Side-chain recognition in a nanobody directed at a Methylobacterium TIGR02301 family protein

The starting design was a nanobody (VHH) that had no well-defined position on its target, a TIGR02301 family protein from Methylobacterium. Nothing was measured experimentally; all structures and binding effects were computational predictions.

Target sequence: MTRGIITIALFSLLGSPLAAQEAPSEPGPPSQAERQRNNAAKLAGLVAFVDASCADLKSDPEKFQMAVTRLGVDPDELTRGDLQLRAKAYTEIYQKDTEASCSRAAETFGASGKAIPGLIVRK

Starting nanobody: EVQLVESGGGLVQPGRSLTLSCAASGFTVSDAWNGWYRQAPGKQRELVAAIGRSGTNYADSVKGRFTISRDNAKNSIYLQMNSLRPEDTALYYCAALVIGSGIKGYWGQGTQVTVSS

The two are predicted to dock like this:
């Protein structure tokens, strides 16, 4: 009955014209480009969270810019529109446990971190 | 209120030099990511040079010819452009990315650089 182009598991309902034929109910795996865009938004949400909520930490804007550019994203896209909204959503997730999120950010992205060394530094 | 004001553009012959300046107000340039972008007619805006706390980055087309620098006391960003070529002709924009409770981007109005014989 219901459909749409949306995944049925969690979003089983949204009224679209009934047209007769069922659209594919689940999207395929995200493309590399879409994964990279989502990772850029996640990173933007993290650095904003750290700068706003982690008293002993700050982000490095240059390393942030370099990281998102390597993901194929113009950093300006993170300041508005869909990627900004995704970034804000990630920030809210990190805020649900500020102490743990600050600690993990420092471990993952600190001077000895493996992902982007020095993205997050002590003040 | 944040402002970025570029100056120093003009008409120059190939092989000559120009220095672009960007005066920032409303934020501290040392706390931000700062860059120069350019846009030629009919083309997409492209990053030319960027400067952060720990270093600089350049587009391949300008490496060795262009140098970005920052003067924290004057809250200003500069782009030294040497050995200019006709393909460097573009509107040049100063840009800043400020991280706080969110990511905010700021752009200047642009300054025209025209390289022609």

Residues were numbered sequentially along each chain, without an antibody numbering scheme. Every substitution was made in the nanobody, and each mutant was compared with the baseline, the best design up to that point.

The verdict on I103V, in CDR3, was a predicted gain. The nanobody now took up a defined position, with V103 resting against target A44 and F64. Valine is one carbon smaller than isoleucine and probably fitted this nonpolar patch more comfortably. The mutant became the baseline.

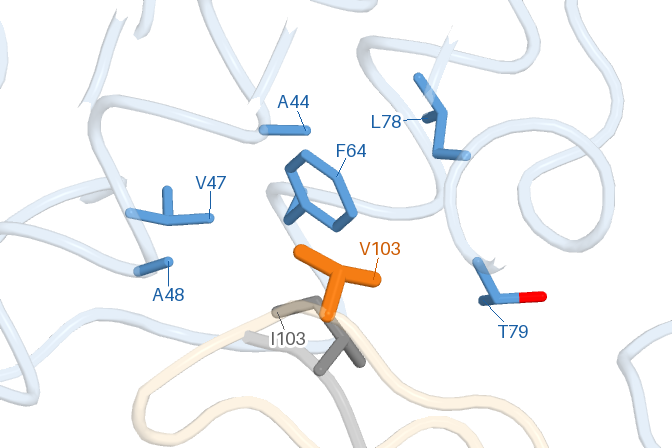
I103V, with the old side chain in gray, the new one in orange, and target residues including A44 and F64 in blue. These views use one predicted model apiece and draw its polar contacts as dashes; the text goes by what most predictions agree on, which may be fewer bonds.

Under G100L, also in CDR3, predicted affinity went down. The glycine had grazed target V47, A48, D51 and A52, whereas the leucine mutant could not be placed reliably. The loop may have run too close to this helix to carry a bulky side chain.

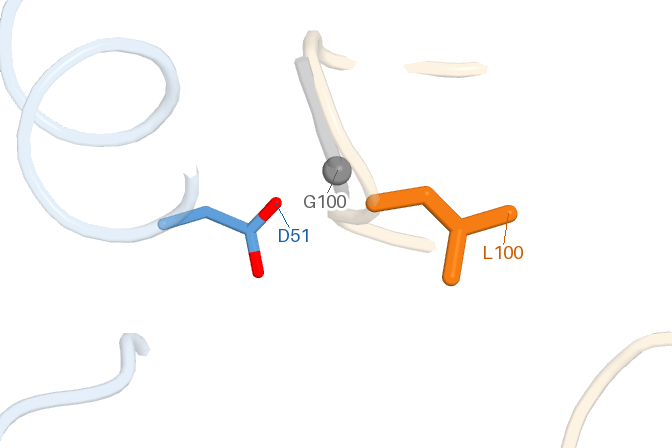
G100L beside target D51.

With L97Q applied in CDR3, binding was expected to be greatly reduced. Leucine had lain against target F64, Q65 and P75, and glutamine left the complex ill defined. A polar amide was probably a poor partner for the phenylalanine and proline rings.

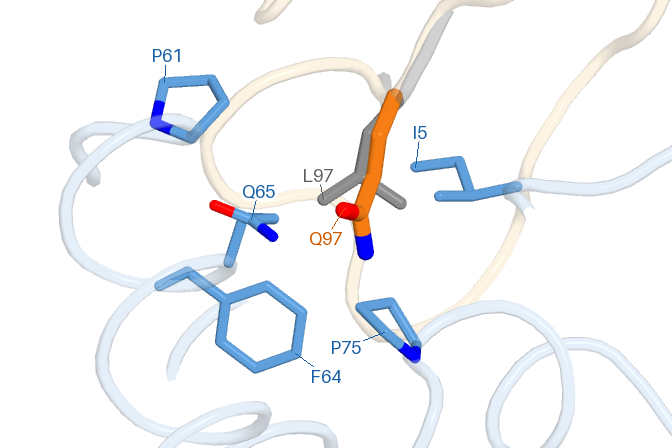
L97Q overlaid on the earlier pose, near target F64, Q65 and P75.

V103F was judged a large loss in predicted binding. The valine's fit against target A44 and F64 gave way to an uncertain placement. Together with the original isoleucine, this suggested a site with little room for anything larger than valine.

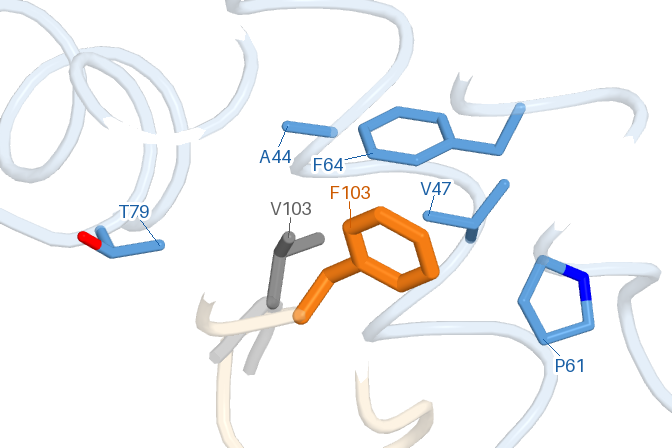
V103F overlaid on the earlier pose, near target A44, V47 and F64.

Under I99L, in CDR3, computed affinity fell sharply. Isoleucine had nestled among target V47, D51, P61 and F64, but leucine yielded no dependable arrangement. The two are equal in size and differ in where they branch, so shape appeared to matter here as well as nonpolar character.

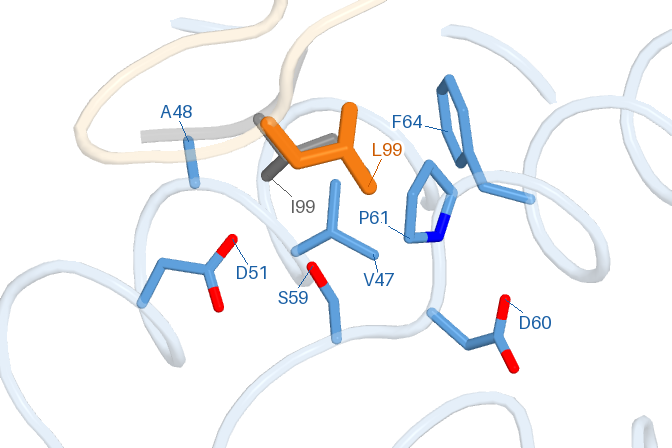
I99L among target V47, D51, P61 and F64.

With L97K in place, modelled binding was much weaker. The leucine that had met target F64, Q65 and P75 was gone, and no clear binding mode remained. Lysine has a long aliphatic stem, but its charged tip would presumably be costly to bury against these rings.

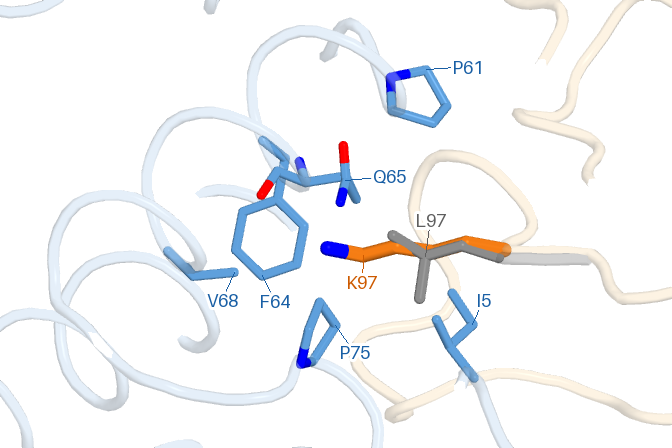
L97K overlaid on the earlier pose, near target F64, Q65, V68 and P75.

For G55R, in CDR2, the prediction was a gain. Glycine had only brushed target E62, while arginine lay against it. The added contact and a positive charge near the glutamate plausibly both helped, although no salt bridge was evident at this stage. R55 joined V103 in the baseline.

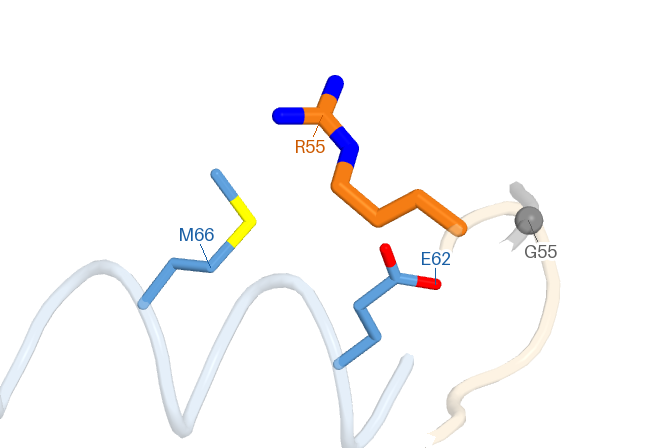
G55R with target E62 and M66.

Under I99K, predicted affinity dropped steeply. Isoleucine's contacts with target V47, D51, P61 and F64 were replaced by no trustworthy arrangement. Lysine might in principle have paired with D51, but it apparently could not stand in for a compact, branched hydrocarbon.

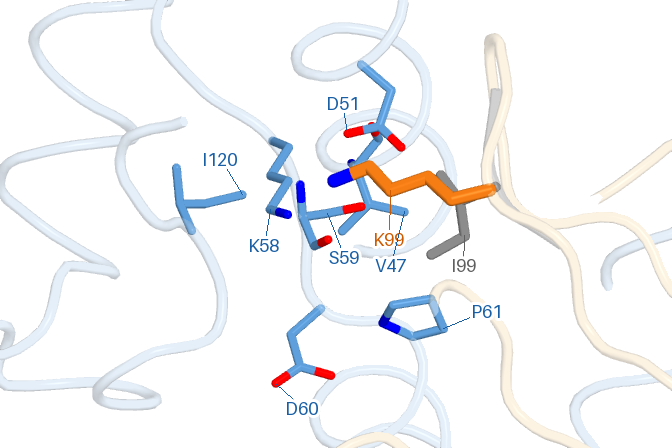
I99K overlaid on the earlier pose, near target V47, D51, D60 and P61.

With S101G applied in CDR3, binding was predicted to be maintained. Serine and glycine alike made only glancing contact with target A48 and A52, suggesting that the hydroxyl contributed little. Elsewhere, nanobody W33 lost its hydrogen bond to target Q65 at no evident net cost. The baseline kept S101.

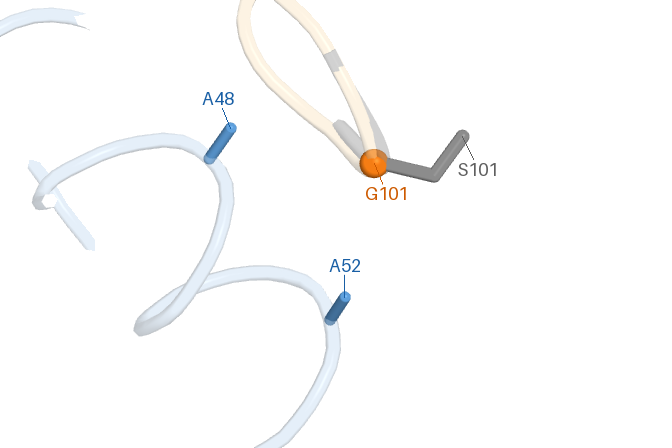
S101G beside target A48 and A52.

L97I came out as a predicted loss. In the current baseline leucine touched both F64 and P75 of the target, but isoleucine kept only P75. Moving the branch toward the backbone seemed to withdraw the side chain from the aromatic ring, though the penalty was milder than with glutamine or lysine.

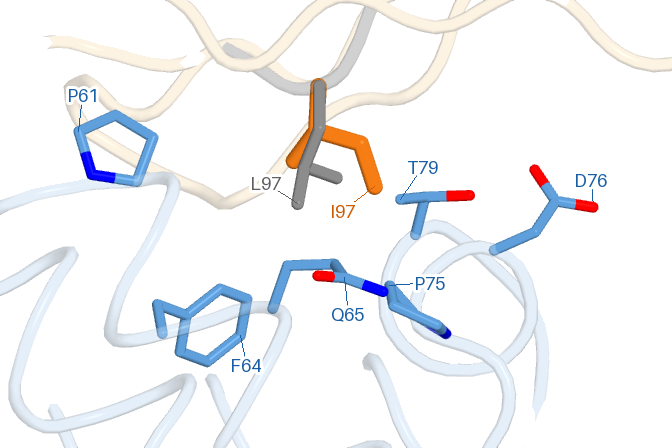
L97I with target F64, Q65 and P75.

Under G52D, in CDR2, modelled affinity went far down. Glycine had sat just within reach of target E62, and the aspartate mutant found no settled position. Crowding was a likely cause, perhaps compounded by repulsion between the carboxylates.

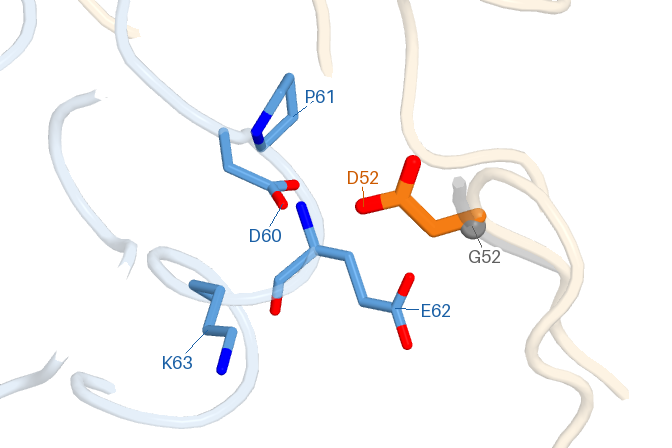
G52D overlaid on the earlier pose, near target D60, P61 and E62.

With L97P introduced, expected binding was severely reduced. Leucine's contacts with target F64 and P75 gave way to a poorly determined complex. Proline has less reach and restricts the backbone, so it may have both vacated the site and distorted the base of CDR3.

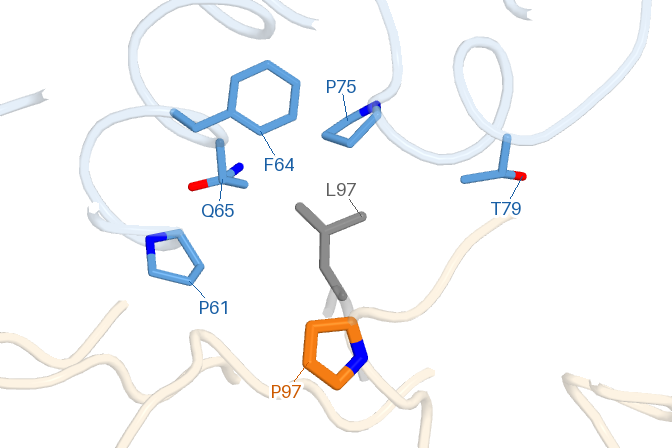
L97P overlaid on the earlier pose, near target F64 and P75.

The computed verdict on G100I was a loss. Glycine had skimmed target A48, D51 and A52, while isoleucine skimmed only D51. New contacts appeared nearby: nanobody L97 met target Q65, nanobody I99 met target S59, and nanobody S101 made a backbone hydrogen bond to target D51. The contacts therefore did not readily explain the loss, but as with leucine, the loop seemed to prefer glycine's small size or flexibility.

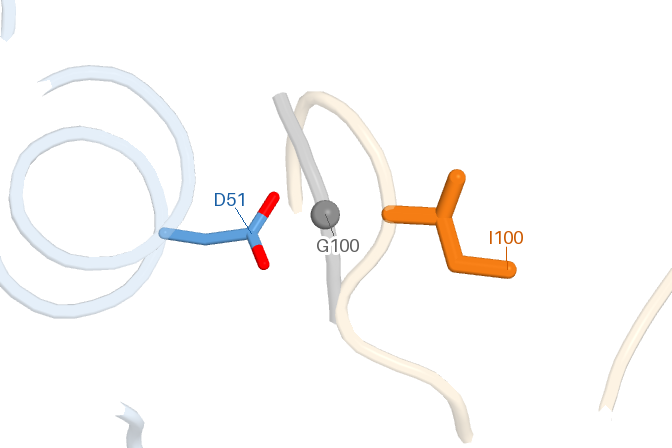
G100I beside target D51.

Under D31E, in CDR1, predicted affinity held steady. Both acids lay at the fringe of target P61. Nanobody L97 gained contact with target Q65, while the hydrogen bond from nanobody W33 to Q65 disappeared, as did backbone hydrogen bonds from nanobody R53 and S54 to target E62. These changes either offset one another or mattered little, and D31 was retained.

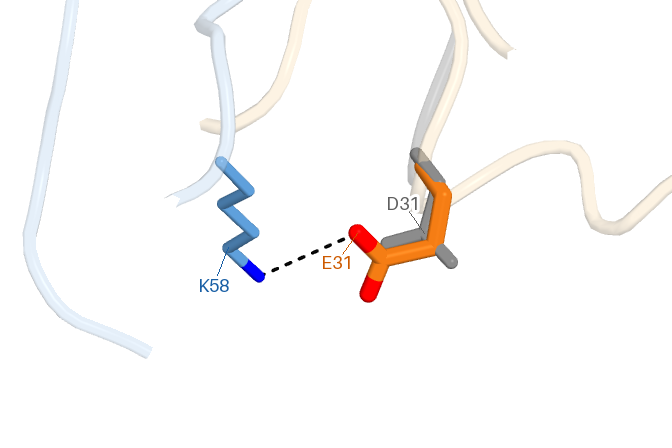
D31E near target K58.

With G52P applied, binding was predicted to be far weaker. Glycine's light touch on target E62 was replaced by an unresolved placement. Since uncharged proline fared as poorly as aspartate, charge alone was unlikely to account for both, and the position probably needed glycine's compactness or backbone freedom.

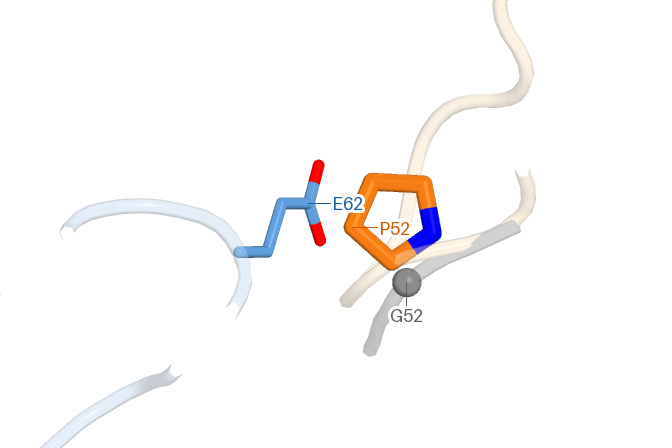
G52P overlaid on the earlier pose, near target E62.

W33Y, in CDR1, registered a predicted gain. Tyrosine covered target P61, E62 and Q65 as tryptophan had, but without the hydrogen bond to Q65. Target E62 also lost its backbone hydrogen bond with nanobody S54 and its close contact with nanobody R55. The smaller ring may have sat more easily, but the contacts did not account for the improvement. Y33 was carried forward.

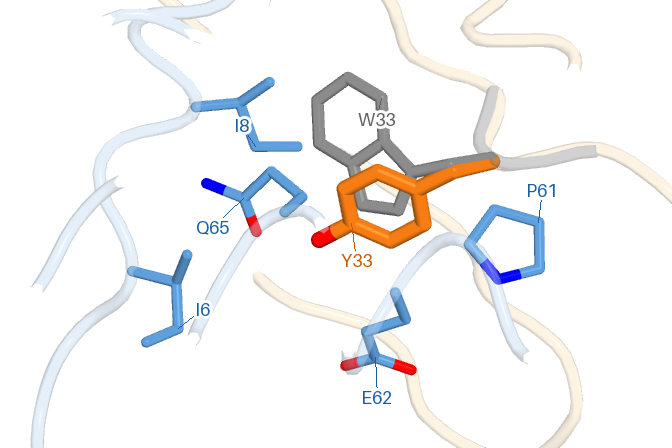
W33Y with the earlier nanobody overlaid on the new pose, near target P61, E62 and Q65.

Under G105R, in CDR3, computed affinity went up. Glycine had scarcely reached target T79. Arginine hydrogen-bonded to target Q65 and lay along target D76, forming a salt bridge with it. Its length and charge apparently recruited polar partners that glycine could not engage, and the substitution was kept.

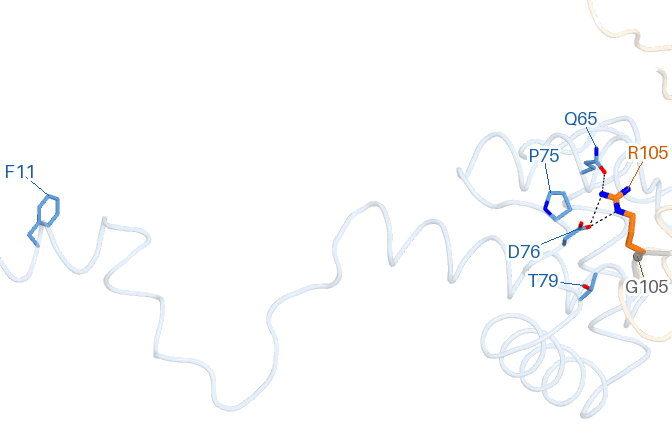
G105R with target Q65, D76 and T79.

The best design was thus W33Y/G55R/I103V/G105R, which had a well-defined modelled interface and was predicted to bind far better than the starting nanobody.

Final sequence: EVQLVESGGGLVQPGRSLTLSCAASGFTVSDAYNGWYRQAPGKQRELVAAIGRSRTNYADSVKGRFTISRDNAKNSIYLQMNSLRPEDTALYYCAALVIGSGVKRYWGQGTQVTVSS

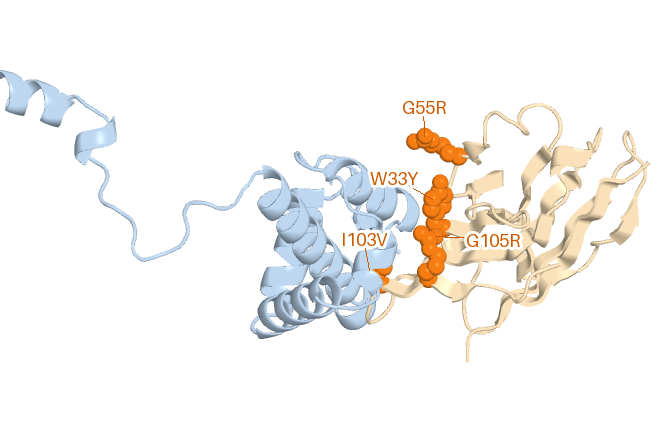
The final complex, with the target in pale blue, the nanobody in pale orange, and the side chains of W33Y/G55R/I103V/G105R as orange spheres.

For this target, the predictions favored a closely fitted nonpolar core around target F64, supplied by nanobody L97, I99 and V103. Each position preferred a particular aliphatic shape, and even exchanges among leucine, isoleucine and valine mattered. Beside this core, tyrosine was preferred to tryptophan at nanobody position 33, over target P61, E62 and Q65.

Around the core, the predictions favored complementary charges. In the final model, nanobody R55 and R105 formed salt bridges with target E62 and D76, respectively. Nanobody D31 paired with target K58, and nanobody R53 with target D60 despite lying near the like-charged K58, although the worth of these two pairs was not isolated. The changes to avoid in the nanobody were polar or charged residues in the core, altered branching at 97 or 99, proline at 97, side chains larger than valine at 103, bulk at G100, and aspartate or proline at G52.